Substitutions in a minibinder against cellulose biosynthesis protein BcsD from Morganellaceae

Target sequence: MTQAENKLRDIGKDIAQRYPLPDSENIQSLESHINQVLTLFKWGFVTISPAMSELLLVHCAWPHFSANEEEANWRAASASVLEGLYEGWLTHQGGNDKMHVHRQATDAKDAFIFRYANSSSDK

Starting binder, 94 residues: NRRRSEFSSEDLEEFFEILRRFFRALRRARGEEVDEEEIEEEVEEFFAQNLPVVLRLLILKFLSPKKYERIIEKILKEAKNPEEFIEIAEELLQ

Structure prediction before any mutation:
């Protein structure tokens, strides 16, 4: 992971600390609380689905790009910030400290896919 | 208990200082008192409400630092209100 990507993830984690979520009793409540903050941010919405020992997060956003090169850079950097943001929020909600948020490749231009999972485990 | 205070991003804090300078300057230009608690509230609200744009500025700091510095300088010199901050940023980020 590049130095810039690490710094962007740290920025995301700091944003999560500055805009914390209320305690959430279940996935539906968590999704609702995250979407309230994302609405404040004007930064789309998320859907969260459980999958075995993981959470799947699909973030739909409205990126404003003027060129293909800037769009690719903006998208990649935004994904790094979102990884930190979601990881910071989920850890605060009592998530296992061995669980991390990582982006998953997708062809969707206006959506990001993340997995909250143990990075050292296929479980 | 020091939960996450020791892990605050220096880059985000530096950007928040730029926003504080901006909001202080606006109050001083209007002949108003500078209340640091009110400035903090305005900065946090401004950042949250304009995240798509201000995050692009933060990202630009890593992708093109010289362009970032030029945009920030122009904003601090020319923007007369928070809306103009965003308008100048959006135009120059294009």

All structures and all changes in binding described here came from computation, and none was measured.

1. The first variant combined p.Leu12Arg and p.Phe16Leu in the binder's second helix, where Leu12 lay against target Asp14 and Ile15, and Phe16 against target Arg18. It ranked far below the starting design, which remained the incumbent. Arg12 formed a salt bridge with Asp14 but brought positive charge close to Arg18, while Leu16 made no lasting contact. Binder Glu13 also lost its salt bridge to Arg18. Repulsion and lost packing may both have contributed.

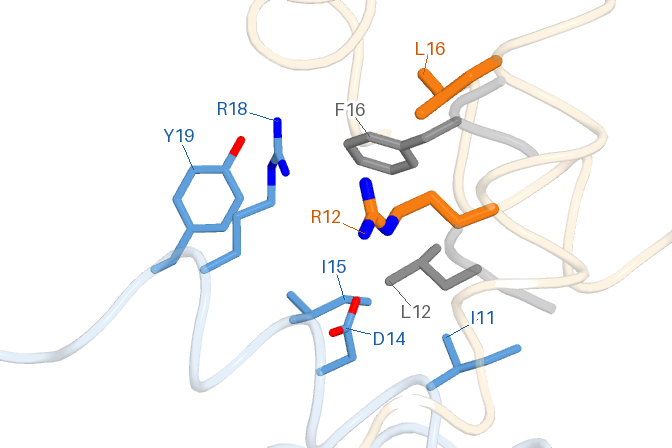
Binder p.Leu12Arg and p.Phe16Leu near target Asp14, Ile15 and Arg18, with old side chains gray, new ones orange and target residues blue. Throughout, dashed lines are the polar contacts of just the one model drawn; the text counts only contacts that most of the models share.

2. Leu51, in the binder's third helix, rested on target Phe41 and Trp43 and was changed by p.Leu51Tyr. The variant scored far below the incumbent. Tyrosine kept both aromatic partners, but binder Glu44 and Ala48 lost their contacts with target Tyr19. The larger ring may have displaced the neighboring stretch of helix.

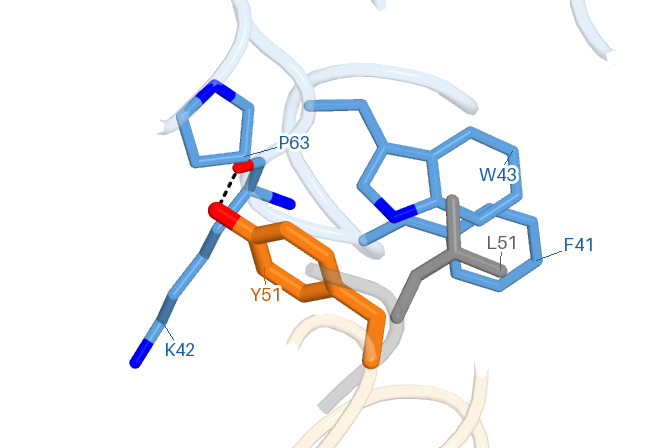
Binder p.Leu51Tyr beside target Phe41 and Trp43.

3. The pair p.Ser9Arg and p.Phe62His altered a binder loop residue touching target Ile11 and a third-helix residue covering target Lys7, Leu8 and Ile11. This variant ranked much lower. Arg9 only grazed target Asp10 and Asp14, and His62 kept Lys7 and Leu8 alone. Both positions thus let go of Ile11, suggesting that the more polar replacements covered this hydrophobic residue poorly.

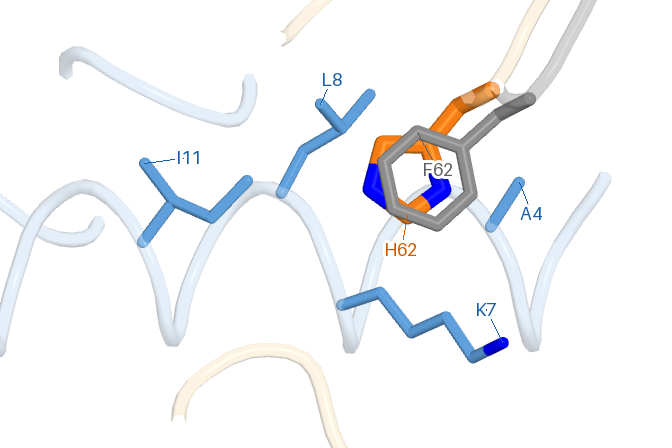
Binder p.Phe62His with target Ala4, Lys7, Leu8 and Ile11.

4. The substitution p.Pro52Leu replaced a third-helix proline that only brushed target Phe41, Lys42 and Trp74. The variant scored above the incumbent and replaced it. Leu52 settled against target Trp43, Pro63 and Trp74, and binder Leu55 gained target Trp62. Better filling of this aromatic patch probably outweighed the loss of two polar links, from binder Glu13 to target Arg18 and from binder Glu44 to target Tyr19. Removing proline may also have eased the helix.

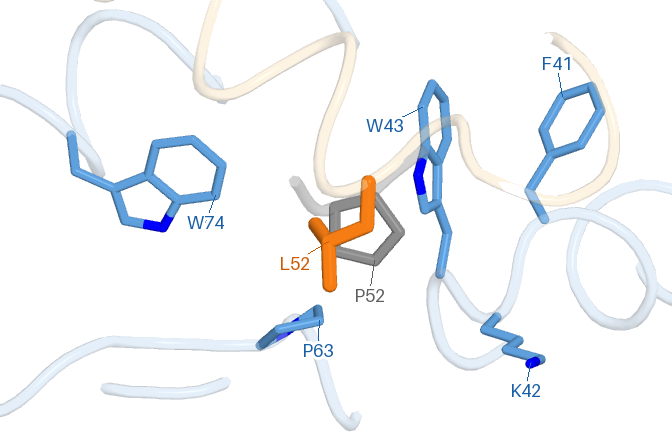
Binder p.Pro52Leu among target Trp43, Pro63 and Trp74.

5. On the Leu52 background, p.Phe47Ala and p.Ile59Gln changed two third-helix residues: Phe47 contacted target Tyr19, and Ile59 contacted target Trp74 and Ala77. The result fell far below the incumbent. The binder could not be placed reliably on the target, so no new contacts could be assigned. Removing hydrophobic surface at two separate points was a plausible cause.

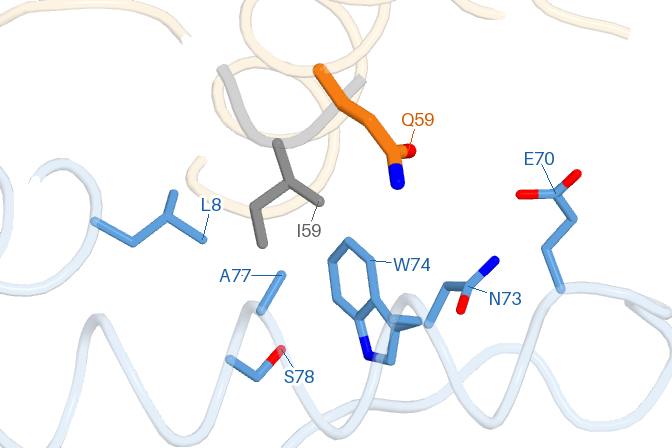
Binder p.Ile59Gln near target Trp74 and Ala77.

6. Next, p.Phe47Leu was paired with p.Arg56Leu. Binder Phe47 leaned on target Tyr19, and Arg56, further along the same helix, lay across target Phe65 and Trp74. The pair ranked far lower. Leu47 made only glancing contact with Arg18 and Tyr19 of the target, and Leu56 retained Trp74 alone. The shorter side chains apparently covered less of the target's rings, and new contacts from binder Leu51 and Ile59 did not compensate.

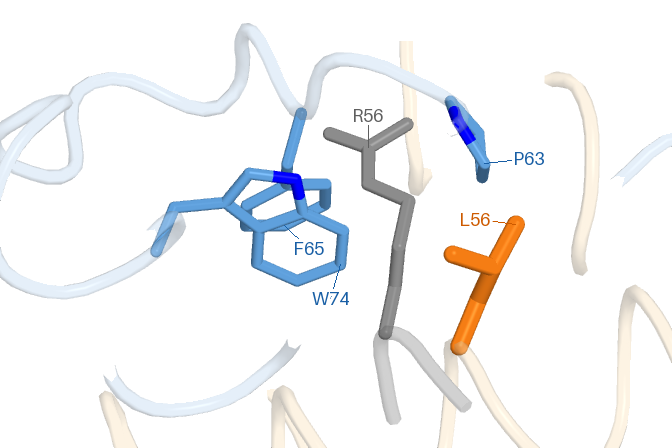
Binder p.Arg56Leu with target Pro63, Phe65 and Trp74.

7. Binder Leu52, seated against target Trp43, Pro63 and Trp74, was enlarged by p.Leu52Phe. The variant scored well below the incumbent, by a large margin. Phe52 kept Trp43 and Pro63 but exchanged Trp74 for target Phe65. The rigid ring may have been unable to occupy the space that leucine filled, despite the aromatic surroundings.

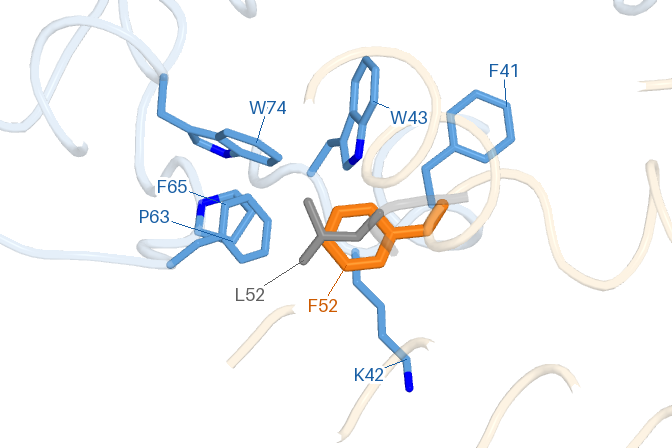
Binder p.Leu52Phe among target Trp43, Pro63, Phe65 and Trp74.

8. The substitution p.Leu55Val shortened a third-helix residue that touched target Trp43, Trp62 and Val81. The variant ranked about level with the incumbent, which was retained. Val55 lost Trp62 but held the other two, while binder Ile59 reached Val81 and binder Phe47 reached target Arg18. Small adjustments by these neighbors may have offset the smaller side chain.

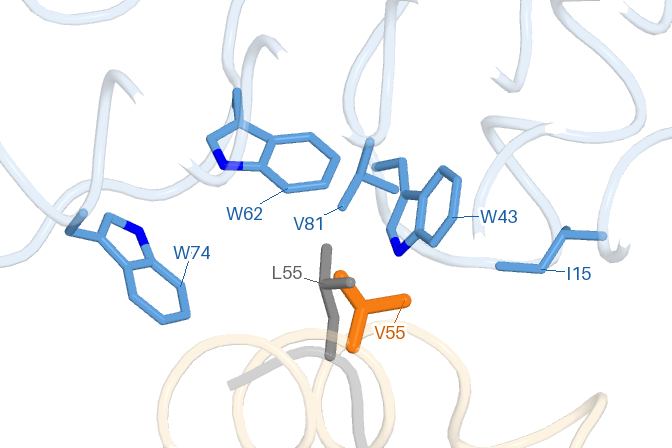
Binder p.Leu55Val with target Trp43, Trp62 and Val81.

9. With p.Leu52Ile, the binder leucine contacting target Trp43, Pro63 and Trp74 was exchanged for its isomer. A far lower rank followed. Like phenylalanine, isoleucine touched target Phe65 in place of Trp74, and a new hydrogen bond from binder Ser8 to the backbone of target Asp10 did not rescue it. Since size was unchanged, the shape of the side chain, and perhaps its reach toward Trp74, appeared to matter.

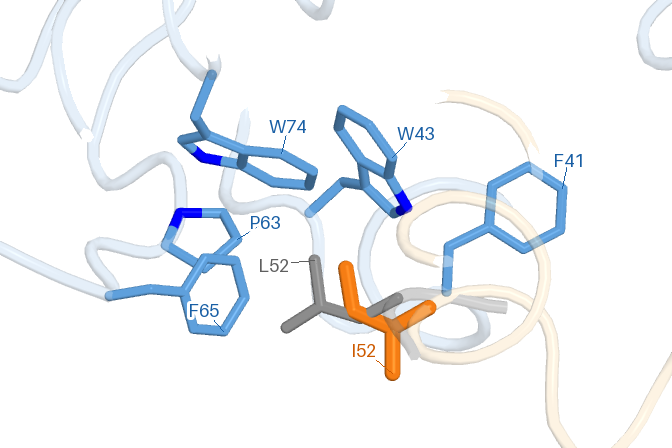
Binder p.Leu52Ile among target Trp43, Pro63, Phe65 and Trp74.

10. Two adjacent second-helix residues were changed by p.Asp11Glu and p.Leu12Phe. Binder Asp11 had skimmed target Lys7 and Ile11, and Leu12 had rested on target Asp14. The variant scored below the incumbent. Glu11 formed a salt bridge with Lys7, and Phe12 spread over target Ile11, Asp14 and Ile15, while binder Ala48 lost target Tyr19. These mostly richer contacts did not readily explain the decline.

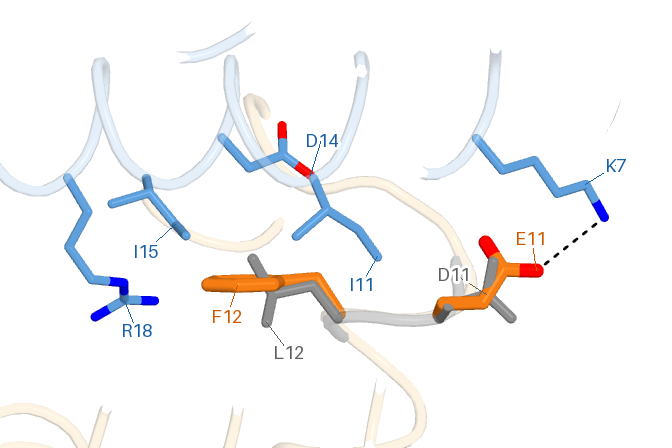
Binder p.Asp11Glu and p.Leu12Phe with target Lys7, Ile11, Asp14 and Ile15.

11. Binder Ser9 sat against target Asp10 and Ile11 and made a backbone hydrogen bond with target Asp14 before p.Ser9Asn was introduced. The variant ranked far below the incumbent. Asn9 still touched Asp14 but lost the hydrogen bond and both other partners, and binder Leu52 slipped from target Trp43. The loop probably needed a small residue here to approach the target helix closely.

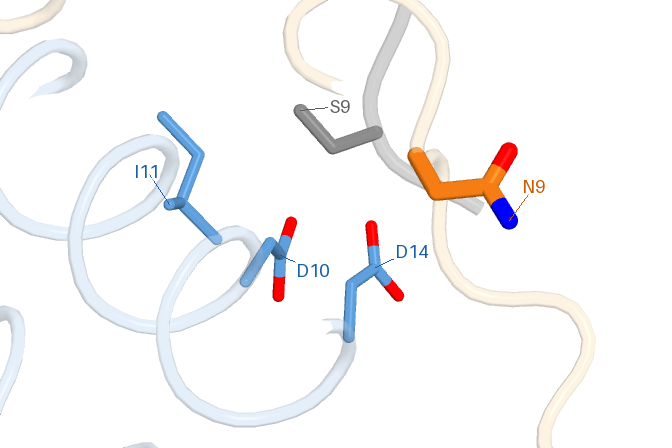
Binder p.Ser9Asn beside target Asp10, Ile11 and Asp14.

12. The substitutions p.Arg56Leu and p.Ile59Gln were then combined. Binder Arg56 contacted target Phe65 and Trp74, and Ile59 contacted Trp74 and target Ala77. This combination scored much lower than the incumbent. Leu56 kept both rings this time, whereas Gln59 kept only Ala77. A polar amide may have been a poor partner for Trp74, although neither substitution was tested alone.

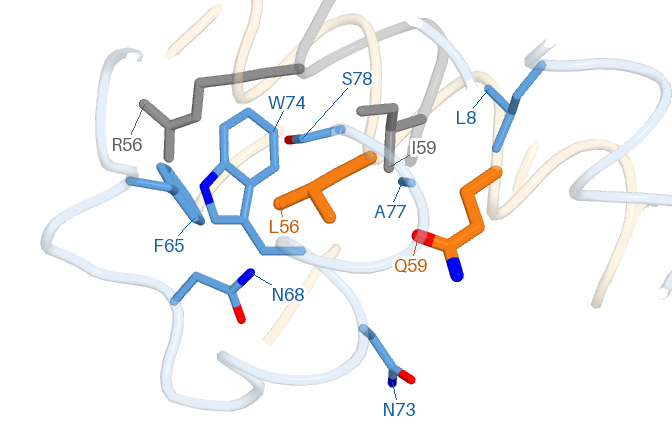
Binder p.Arg56Leu and p.Ile59Gln near target Phe65, Trp74 and Ala77.

13. In the binder loop, p.Ser8Trp replaced a serine in marginal contact with target Asp14. The variant ranked higher and became the incumbent. Trp8 itself only brushed Asp14 and target Gln17, while binder Ser9 gained packing against Asp14 and binder Glu44 lost a salt bridge to target Arg18. The tryptophan may have helped position the loop, but its own contacts did little to explain the gain.

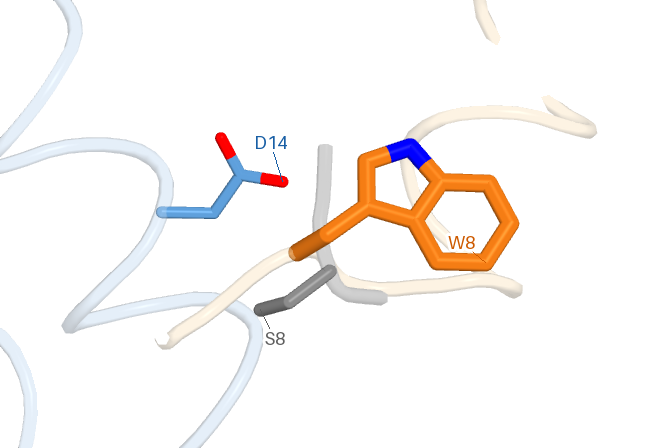
Binder p.Ser8Trp beside target Asp14.

14. With Trp8 and Leu52 in place, p.Leu52Ala and p.Leu55Lys were introduced together. Binder Leu52 now touched target Pro63, and Leu55 touched target Trp43, Trp74 and Val81. The variant fell far below the incumbent. No dependable binding geometry emerged. Shrinking one leucine while putting a charge among hydrophobic residues probably disrupted this patch, though the two effects could not be separated.

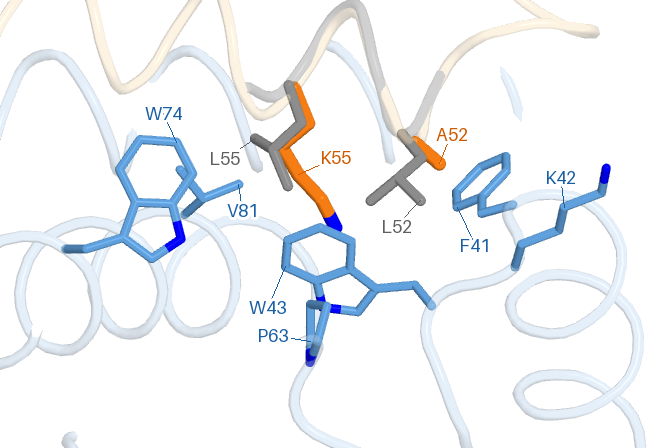
Binder p.Leu52Ala and p.Leu55Lys with target Trp43, Pro63, Trp74 and Val81.

15. The substitution p.Glu13Gln removed the charge from a second-helix residue that, in this incumbent, scarcely reached target Arg18. The rank was essentially unchanged, and Glu13 was kept. Gln13 had no persistent partner, but Arg18 gained a salt bridge from binder Glu44 and packing from binder Phe7. The glutamate had probably been contributing little in this arrangement.

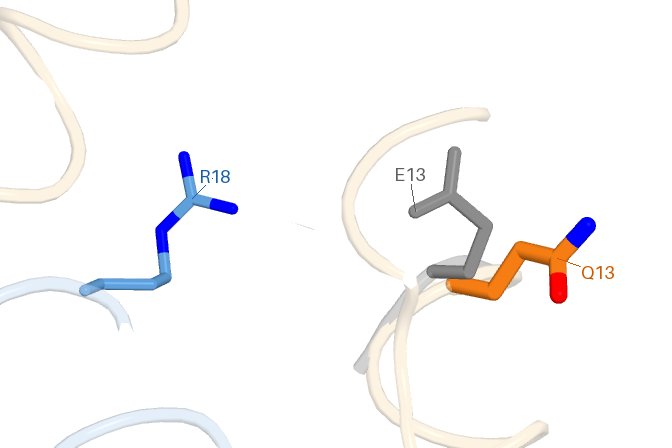
Binder p.Glu13Gln near target Arg18.

16. The pair p.Arg2Phe and p.Phe47Met changed a first-helix residue lying against target Arg18 and the third-helix residue lying against target Tyr19. It scored below the incumbent. Phe2 found no stable contact, Met47 only grazed Tyr19, and binder Ser9 lost packing on target Asp14. The weaker Tyr19 contact resembled that seen with Leu47, although the change at position 2 could also have been responsible.

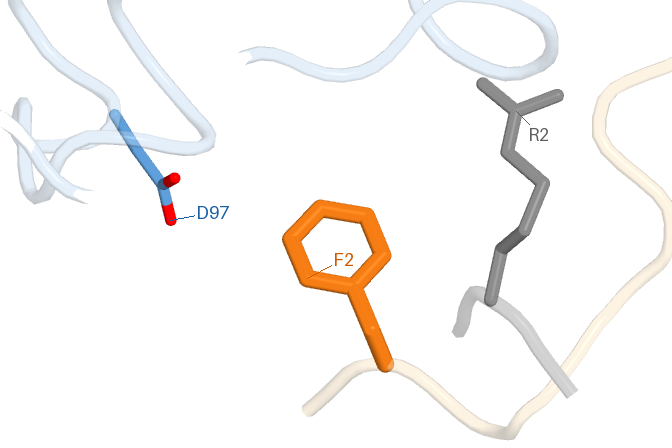
Binder p.Arg2Phe with target Asp97, the old binder laid onto the new pose.

17. The third helix received p.Glu44Leu and p.Leu52Thr. Binder Glu44 had no consistent target partner, and Leu52 touched target Pro63. The variant ranked above the incumbent, and both substitutions were carried forward. Leu44 lay against target Tyr19 and made a backbone hydrogen bond with it. Thr52 hydrogen-bonded to target Trp43 and contacted both Pro63 and target Trp74. Binder Glu13 regained its salt bridge to target Arg18, and binder Phe47 reached target Ile15. Either substitution could have driven the gain. Threonine is branched like isoleucine, but its smaller size and hydroxyl may have suited the site better.

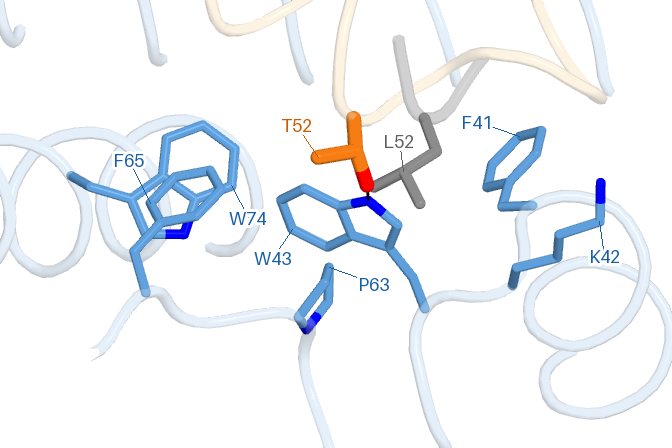
Binder p.Leu52Thr among target Trp43, Pro63 and Trp74.

18. Binder Glu13, now salt-bridged to target Arg18, was changed by p.Glu13Ile. The variant scored far lower. Ile13 held no target residue, binder Ser9 lost packing on target Ile11 and Asp14, and binder Phe47 lost target Tyr19. Glutamine had been tolerated when the bridge was absent, so the penalty may have reflected either the broken bridge or a branched hydrophobic residue unsettling this helix.

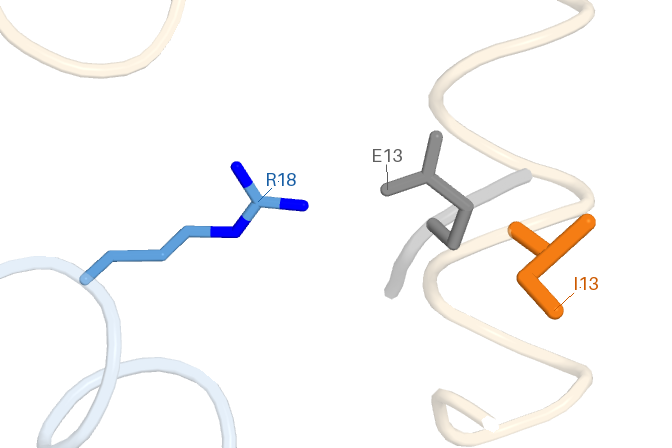
Binder p.Glu13Ile near target Arg18.

19. The substitution p.Leu44Phe enlarged the binder residue that both packed against target Tyr19 and made a backbone hydrogen bond with it. The result ranked far below the incumbent. Phe44 kept the packing but lost the bond, and a new backbone hydrogen bond between binder Phe7 and target Gln17 did not make up for it. The ring may have been too bulky for a close approach to Tyr19.

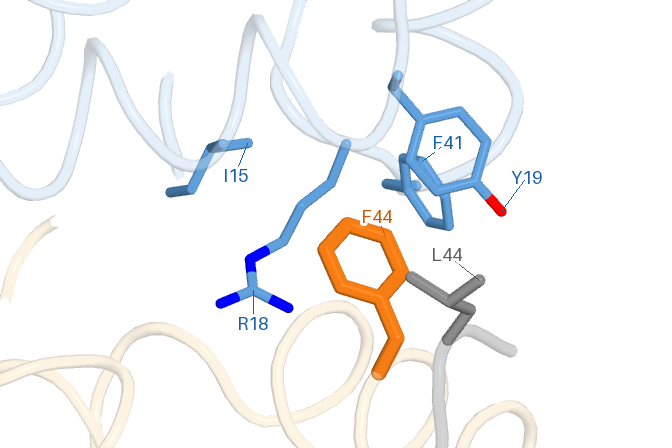
Binder p.Leu44Phe with target Ile15, Arg18, Tyr19 and Phe41.

The best design overall was variant 17, which differed from the start by p.Ser8Trp, p.Glu44Leu and p.Pro52Thr. It ranked far above the starting design, and its interface was predicted with confidence.

Final sequence: NRRRSEFWSEDLEEFFEILRRFFRALRRARGEEVDEEEIEEEVLEFFAQNLTVVLRLLILKFLSPKKYERIIEKILKEAKNPEEFIEIAEELLQ

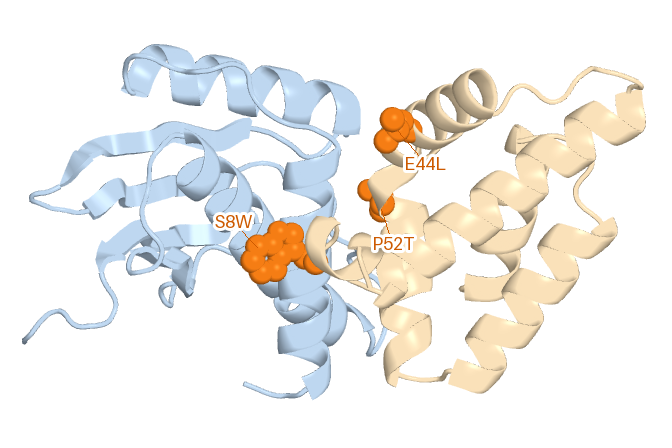
The final complex, with the target pale blue, the binder pale orange and side chains that differ from the start as orange spheres.

The predictions favored a largely hydrophobic face on the binder's third helix, matched closely in shape to the target's aromatic residues. Leu44, Phe47 and Ala48 covered target Tyr19, and Leu51 met target Phe41 and Trp43. Position 55 took leucine or valine against Trp43 and target Val81. Arg56 and Ile59 flanked target Trp74, while Leu58 and Phe62 covered target Ile11. At position 52, the predictions favored leucine over proline, phenylalanine or isoleucine, and the best design held a threonine, introduced alongside Leu44, that hydrogen-bonded to Trp43.

Along the target helix from Asp10 to Arg18, the predictions favored tryptophan at binder position 8, a small serine at 9, leucine at 12 and a polar residue at 13, with glutamate able to pair with Arg18. They disfavored aromatic rings at binder positions 44, 51 and 52, asparagine at 9 and isoleucine at 13. Variants that replaced Phe47 or put polar or charged residues at 55, 59 or 62 also ranked lower, though always with a second substitution present. Added bulk or an extra salt bridge was not enough to improve predicted binding, and existing contacts with target Ile11, Tyr19, Trp43 and Trp74 appeared the most worth preserving.